Side-chain replacements in an antibody Fv against a Methanocella heavy metal transporter

The target is a heavy metal transporter from Methanocella, whose residues are written without a prefix: MSAEQKKVVMVIEGMHCGHCAETIRDGLKKVPGVVDAEVIYTTGKSRVTYDAGAAQVDDLVKAIQDMGYKVKEIRQ

Starting Fv, numbered sequentially along its heavy (H:) and light (L:) chains: VH: QVKLQQSGAEFVKAGASVKLSCKTSGYNSDYKNIHWVKQSPGQGLEWIGEINAYFGETNYNQKFKGKATLTVDKSSSTAYMHLNSLTSEDSAVYYCTSREFGVWSWGQGTTVTVSS VL: DIELTQSPLSLPVSLGDQASISCTSSQSLVYSNGTSYLHWYLQKPGQSPKLLIYTVSNRASGVPDRFSGSGSGTDFTLKISRVEAADLGIYFCSQYLRNSMTFGGGTKLEIK

This is the structural model for those sequences.
């Protein structure tokens, strides 16, 4: 694992289909510093790997909010 | 953009402790990392460490482990830095700083003056 | 830790001159997305550092276009095309990569 990479799981409200998951995944990958994002619509969860020097958790939350979704909870 | 308001100047005796505050405001401030930076006369800027407001997770510059303790109070959106066992080498201006999409904002600084 | 070395330490100028400040990193600042994460600040006496340039070449809000940043990898430059009185002070480069923040030693831009 590259040094200073971090992972978080965000629980996202309103994600009820595979298209929603693809929209969220693609939007998260556009955030500078995001290395990878997986989004699973059946659980409403996103697992994001990011470079801590370029991104932080609030950047990820804002990206989700800008796409019209709400973050319910964030886990490590 | 995030705004950071720091507590006022501290005049303290050597051997004492001090607790500095940094109140954050702005959209999503509860998810941000708050960084602390020391500026001594003639020594430039030194990063002390950071704390994540949501998790309370800390990351310290090794030089400041044992000297500085970072905490956060979510209910007041305030980060704190506790400096223990103060000496004249701790006399400095202390800044908090935080980032939003790569853009860094700084507090106004808190001057700590340590007297013998 | 990543060491940042600034040059020169003092830069005397006349108003209207072009100024150029160098920052060299001990390690590459390039991330996997090809971006270098190098920032520039101006600190005036009695004030906090103010962000001028983030991520090598992006001007912060309100920063005039006579400020420009360039470089990649390990070598970075800040240029001021026409120095004004408001530009005098100490310039710092900074990085936050690999979970650690470091700063250059500073360059004092001052009148001859």
């Amino acid at each position: 694992m590259s040094a200073e990479q971090k992972k978080v799981v965000m629980v996202i409200e309103g994600m009820h289909c595979g298209h929603c998951a693809e929209t969220i995944r693609d939007g998260l990958k556009k955030v500078p510093g995001v290395v990878d994002a997986e989004v699973i619509y059946t659980t409403g969860k996103s697992r994001v790997t990011y470079d801590a020097g370029a991104a932080q958790v609030d950047d990820l939350v804002k990206a989700i909010q800008d796409m019209g979704y709400k973050v319910k909870e964030i886990r490590q | 953009q995030v705004k950071l308001q720091q507590s006022g100047a501290e005049f303290v005796k050597a051997g004492a402790s001090v607790k500095l505050s940094c109140k954050t405001s702005g959209y999503n401030s509860d998810y941000k990392n708050i960084h602390w930076v020391k500026q001594s006369p003639g020594q430039g800027l030194e990063w002390i460490g950071e704390i994540n407001a949501y998790f309370g997770e800390t990351n310290y510059n090794q030089k400041f482990k044992g000297k500085a303790t970072l905490t956060v109070d979510k209910s007041s959106s305030t980060a704190y830095m506790h400096l223990n066992s103060l000496t004249s080498e701790d006399s400095a201006v202390y800044y908090c700083t935080s980032r939003e999409f790569g853009v860094w904002s700084w507090g106004q600084g808190t001057t700590v003056t340590v007297s013998s | 830790d990543i060491e940042l070395t600034q040059s020169p330490l003092s830069l005397p100028v006349s108003l209207g001159d072009q100024a150029s400040i160098s920052c060299t990193s001990s390690q590459s600042l390039v991330y996997s997305n090809g971006t270098s994460y190098l920032h520039w600040y101006l600190q005036k006496p009695g004030q906090s550092p103010k962000l001028l340039i983030y991520t090598v070449s992006n001007r912060a809000s309100g920063v005039p276009d006579r400020f420009s940043g360039s470089g990649s990898g390990t070598d970075f430059t800040l240029k001021i095309s026409r120095v004004e009185a408001a530009d005098l002070g100490i310039y710092f480069c900074s990085q936050y990569l690999r979970n650690s923040m470091t700063f250059g030693g500073g360059t004092k831009l001052e009148i001859k």

All structures and effects on binding are computed rather than measured, and may be mistaken.

Mutant 1 carries L:N33Y, and swapping it in is predicted to leave the Fv a much weaker binder than the starting design, which serves as the baseline. L:N33, in CDR-L1, only grazes G33. With tyrosine there, the complex cannot be modelled reliably. The ring may be too bulky for this spot, but so slight an original contact does not explain the loss.

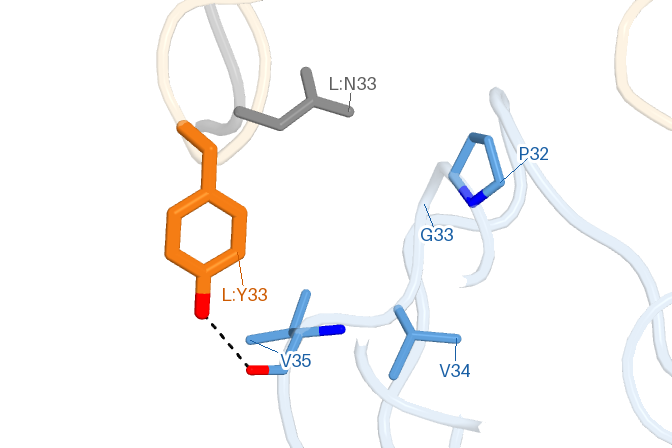
L:N33Y near P32, G33, V34 and V35, with the old side chain in gray, the new one in orange and target residues in blue. The close-ups each come from a single predicted structure, whose polar contacts are dashed; the text goes by what most predictions agree on, which may be fewer bonds.

With H:Y31R, mutant 2 is expected to bind far more loosely than the baseline. H:Y31, in CDR-H1, rests against V57, D58, V61 and I74, a largely hydrophobic patch spanning helix and strand. The arginine version finds no dependable placement on the target. The patch probably suits an aromatic ring better than a flexible, charged side chain, despite the acidic D58.

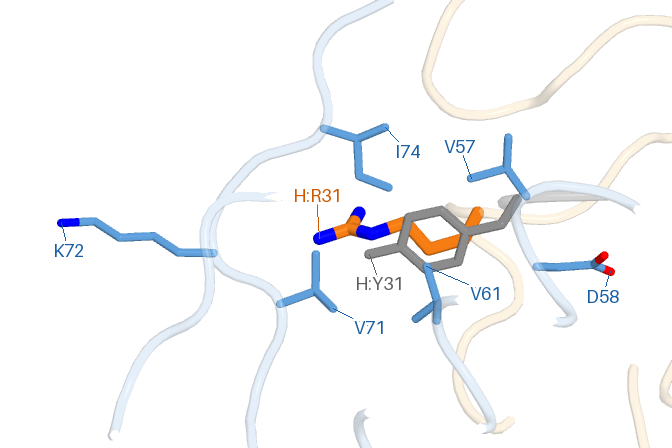
H:Y31R with target residues V57, D58, V61 and I74.

In mutant 3, H:Y54I and H:F55H together sharply reduce predicted binding. Both sit in CDR-H2, where H:Y54 lies against I74 and hydrogen-bonds to its backbone, while H:F55 covers I74, R75 and Q76. Isoleucine cannot supply that side-chain hydrogen bond, and histidine is smaller and more polar than phenylalanine. Either could matter, but the modelled complex is too uncertain to show new contacts.

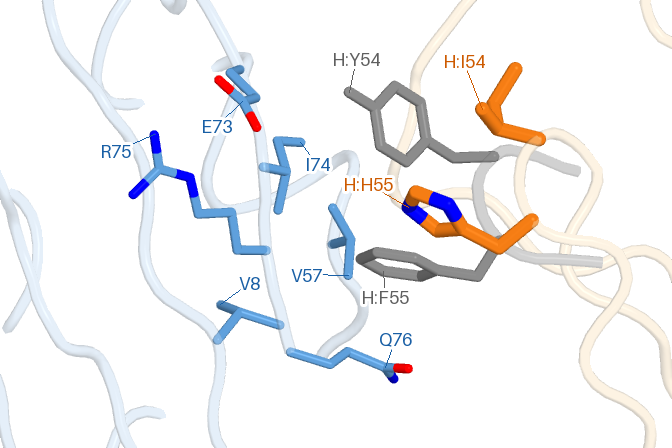
H:Y54I and H:F55H, superimposed on the baseline pose, near V8, I74, R75 and Q76.

Mutant 4 swaps in H:Y31W and H:N33W, which should, by prediction, make a much weaker binder. In CDR-H1, H:Y31 occupies the patch around V57 and V61, whereas H:N33 merely brushes Q56. No trustworthy binding arrangement emerges for the pair of tryptophans. They may overcrowd the loop, though neither can be blamed individually.

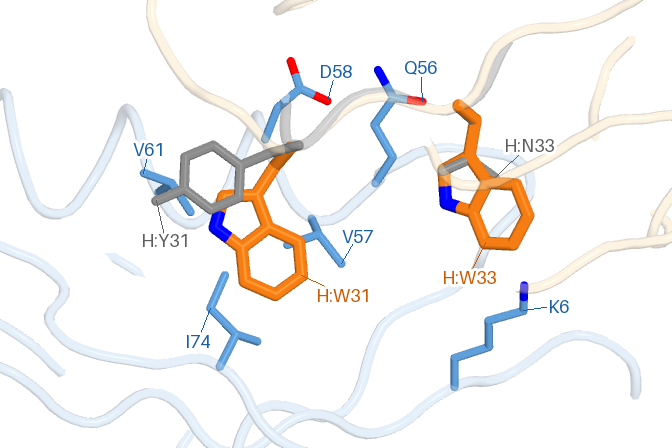
H:Y31W and H:N33W, superimposed on the baseline pose, near Q56, V57, D58, V61 and I74.

Mutant 5, bearing H:F101Q, is predicted to bind far more tightly. The CDR-H3 phenylalanine lies against D59 and K62, both charged residues of a target helix. Glutamine keeps the contact with K62 and hydrogen-bonds to D59, suggesting that an amide suits this polar surface better than a nonpolar ring. The gain comes even though H:R99 loses its hydrogen bond to the A54 backbone. This mutant becomes the baseline.

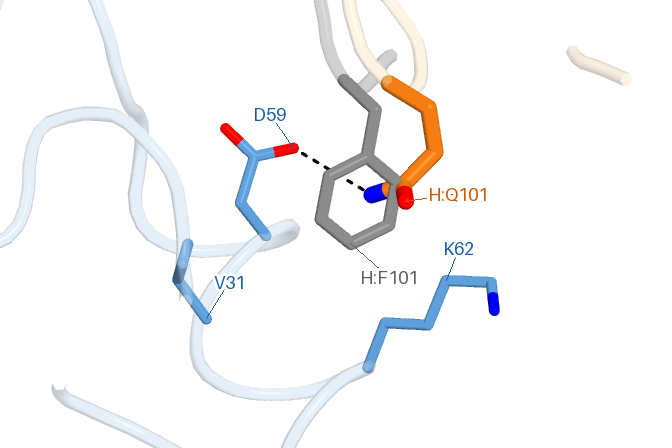
H:F101Q with target residues V31, D59 and K62.

In mutant 6, L:Y31L boosts computed binding. In the baseline, this CDR-L1 tyrosine leans on D51 and A54, while leucine settles against G53 and A54. A compact aliphatic group plausibly fits these small loop residues more closely. Elsewhere, H:R99 gains a hydrogen bond to the A52 backbone and the H:Q101 backbone gains one to D59, so part of the benefit may be indirect. L:Y31L is carried forward alongside H:F101Q.

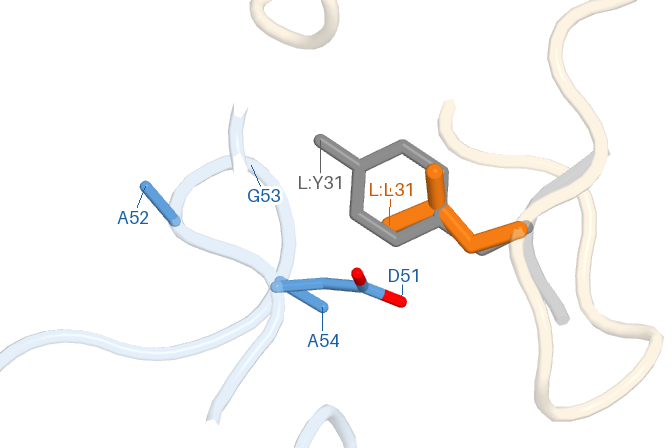
L:Y31L with target residues D51, A52, G53 and A54.

Swapping in H:N28A gives mutant 7, predicted to be a much weaker binder than this baseline. H:N28, in CDR-H1, hydrogen-bonds to Q65 on the target helix. Alanine has no polar side chain to do so, and the Fv no longer takes up a well-defined position. The amide may therefore help anchor the loop.

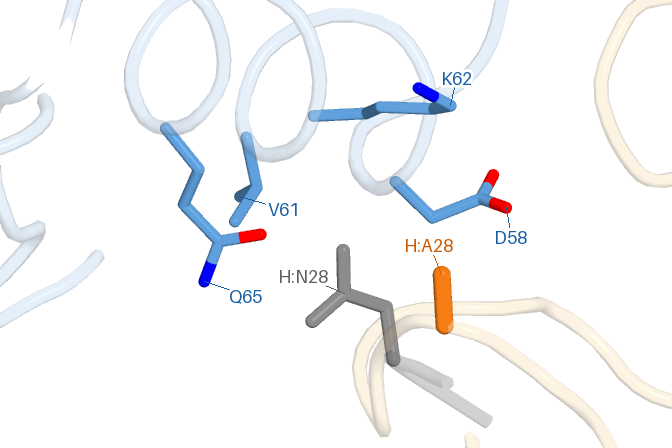
H:N28A with target residues D58, V61, K62 and Q65.

With H:N52Q and H:A53M, mutant 8 is expected to bind more tightly. Neither original CDR-H2 residue touches the target consistently. Afterwards the longer glutamine just reaches V57, the methionine still makes no lasting contact, and the H:Q101 backbone loses its hydrogen bond to D59. These contacts do not account for the improvement, and neither replacement can be credited alone. Both join the baseline.

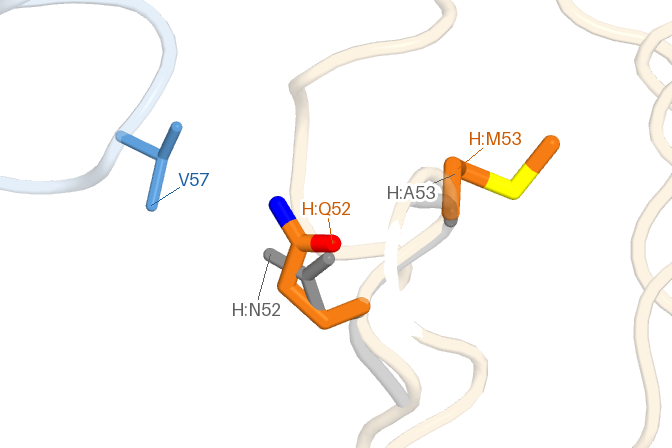
H:N52Q and H:A53M with target residue V57.

In mutant 9, H:N28T greatly reduces modelled binding. Threonine loses the asparagine's hydrogen bond to Q65 and finds no stable partner. The neighbouring H:Y27 also gives up its hydrogen bond and packing with Q65, and H:Y54 loses its bond to the I74 backbone. A new salt bridge between H:R99 and D59 does not compensate. Taken with the alanine result, this suggests that the position needs the reach and geometry of asparagine, and that polarity alone is insufficient.

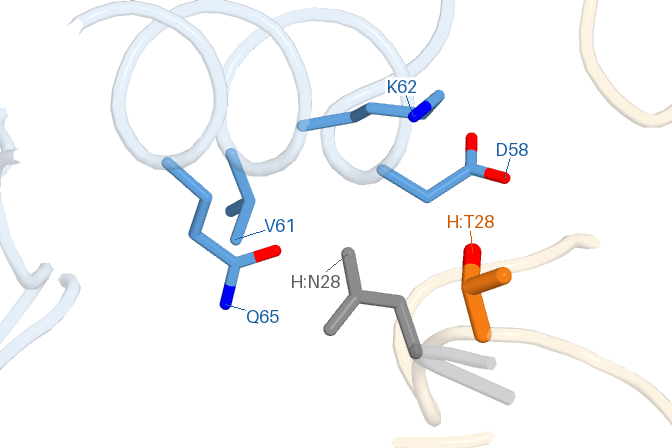
H:N28T with target residues D58, V61, K62 and Q65.

Mutant 10 swaps in H:K32R and H:Q101F, and is predicted to be a weaker binder. In CDR-H1, arginine preserves the lysine's packing and salt bridge with D58. The restored phenylalanine touches D59 and K62 but gives up the hydrogen bond to D59, and L:R98 loses contact with M1. Because H:Q101F reverses the favorable replacement of mutant 5, it is the likelier cause.

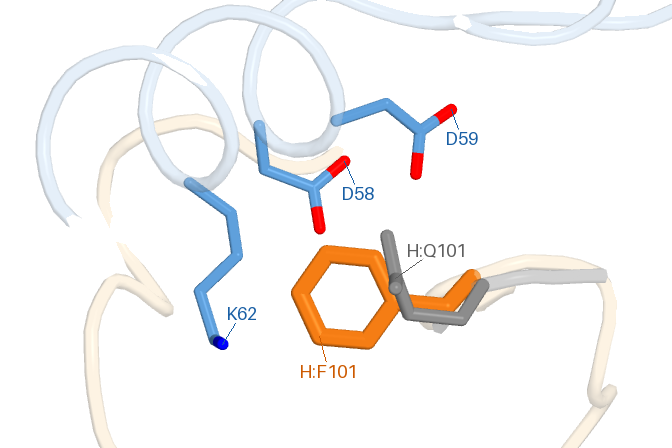
H:Q101F with target residues D58, D59 and K62.

Mutant 11, combining H:K32R with L:L97I, is computed to bind about as well as the baseline. Arginine again lies against D58 and forms the salt bridge. In CDR-L3, leucine skims A3, and isoleucine makes similarly faint contact with A3, E4 and G53. Both conservative replacements appear tolerated, although opposing effects could be cancelling. Neither is kept.

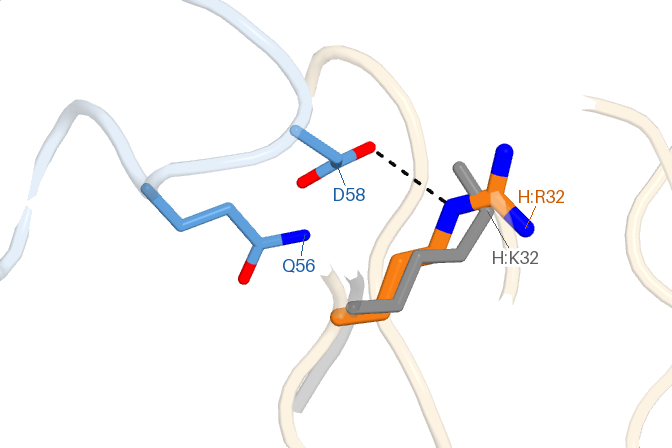
H:K32R with target residues Q56 and D58.

In mutant 12, H:Y54H and L:L31D reduce predicted binding. Histidine loses the tyrosine's hydrogen bond to the I74 backbone and scarcely reaches that residue. Aspartate trades the leucine's contacts with A3, G53 and A54 for a negative charge close to D51, where repulsion is likely. The backbones of H:Y31 and H:Q101 gain hydrogen bonds to D58 and D59, respectively, without making up the difference. Either replacement, or both, may be responsible.

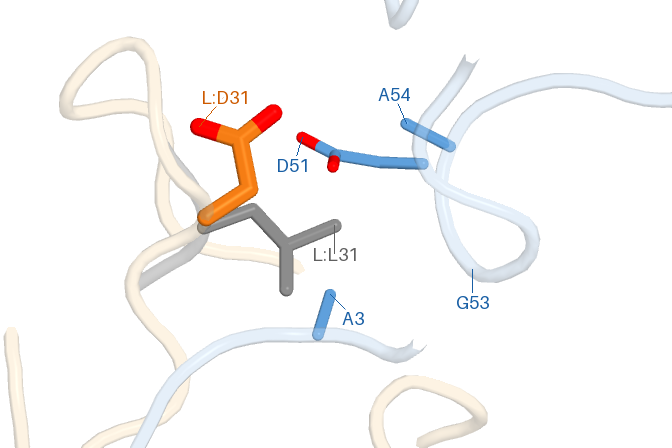
L:L31D with target residues A3, D51, G53 and A54.

Swapping in H:R99M, as in mutant 13, is expected to leave a far weaker binder. This CDR-H3 arginine hydrogen-bonds to the backbones of A52, G53 and A55, and to Q56 through both its side chain and its backbone. Methionine lies along A54, A55 and Q56 with none of those bonds. Elsewhere, H:Y31 leaves V57, H:Y54 loses its bond to I74, H:Q101 bonds to D59 through its backbone instead of its side chain, and H:E100 approaches the like-charged D58. The guanidinium group probably holds the target loop by its carbonyls, and so helps position the rest of the interface.

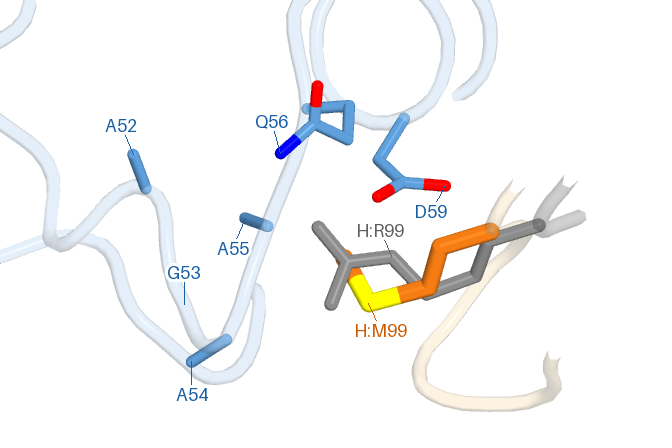
H:R99M with target residues A52, G53, A54, A55 and Q56.

With H:K32R and H:Y54F, mutant 14 is predicted to bind more loosely. Arginine maintains the interactions with D58. Phenylalanine, lacking only the tyrosine hydroxyl, loses the hydrogen bond to the I74 backbone and retains just a glancing contact. Since H:K32R appears tolerated in mutant 11, the missing hydroxyl is the more probable explanation, although it is not tested alone.

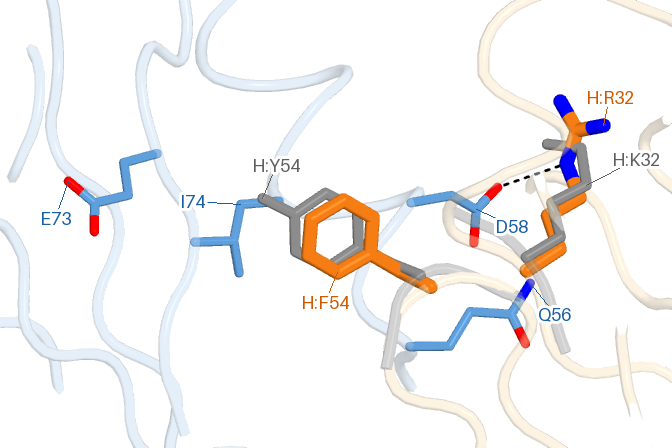
H:K32R and H:Y54F with target residues Q56, D58, E73 and I74.

In mutant 15, H:Y54H and H:R99I severely reduce computed binding. They remove the tyrosine that bonds to the I74 backbone and the arginine that engages the loop from A52 to Q56. The resulting complex is too poorly defined for contacts to be assigned. Isoleucine cannot reproduce the arginine's side-chain hydrogen bonds, and the result agrees with earlier losses involving each position, but their shares are unknown.

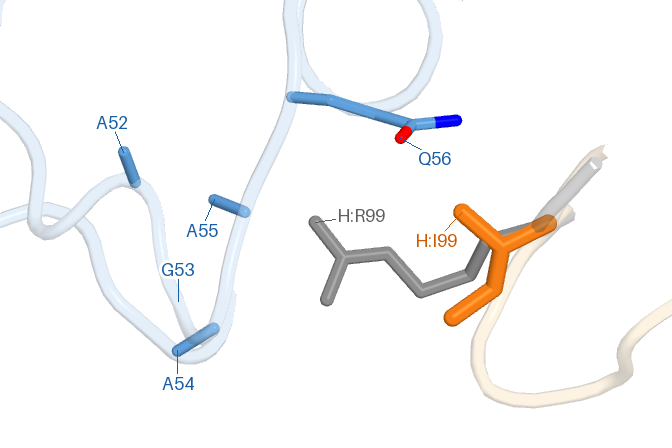
H:R99I, superimposed on the baseline pose, near A52, G53, A54, A55 and Q56.

The best design overall is mutant 8, which carries H:N52Q, H:A53M, H:F101Q and L:Y31L and is predicted to bind far better than the starting Fv, with a confidently modelled interface. Its sequence is: VH: QVKLQQSGAEFVKAGASVKLSCKTSGYNSDYKNIHWVKQSPGQGLEWIGEIQMYFGETNYNQKFKGKATLTVDKSSSTAYMHLNSLTSEDSAVYYCTSREQGVWSWGQGTTVTVSS VL: DIELTQSPLSLPVSLGDQASISCTSSQSLVLSNGTSYLHWYLQKPGQSPKLLIYTVSNRASGVPDRFSGSGSGTDFTLKISRVEAADLGIYFCSQYLRNSMTFGGGTKLEIK

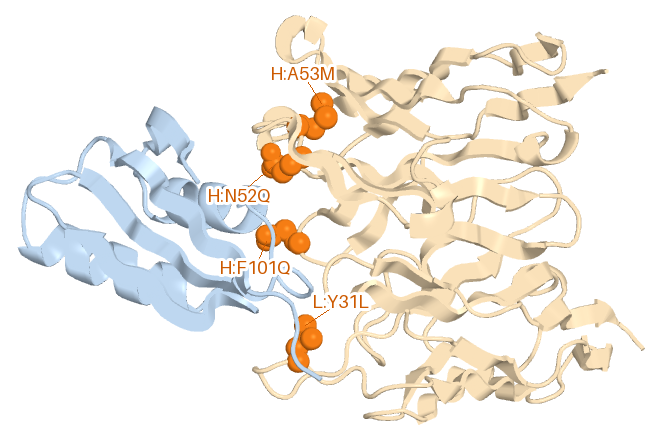
The whole final complex, with the target in pale blue, the Fv in pale orange and side chains that differ from the start as orange spheres.

The predictions favor a binder that meets the polar residues of the target helix with polar partners: asparagine at H:28, supported by H:Y27, for Q65, glutamine at H:101 for D59, and a positive charge at H:32 for D58, where lysine and arginine make the same contacts. The hydrophobic patch of V57, V61 and I74 favors tyrosine at H:31. At the target's C-terminal end, the preferred arrangement has H:Y54 offering its hydroxyl to the I74 backbone, with the H:F55 ring alongside, although the evidence there comes from combined replacements. The loop from A52 to Q56 favors arginine at H:99 for hydrogen bonds to its backbone, and leucine at L:31 for compact nonpolar contact. H:Q52 and H:M53 are favored as a pair, for unclear reasons.

The same predictions argue against nonpolar side chains at H:99, phenylalanine at H:101, shorter residues at H:28, arginine at H:31 and tyrosine at L:33. With less certainty about the individual causes, they also disfavor paired tryptophans in CDR-H1, loss of the H:Y54 hydroxyl, and an acidic residue at L:31 beside the target's D51.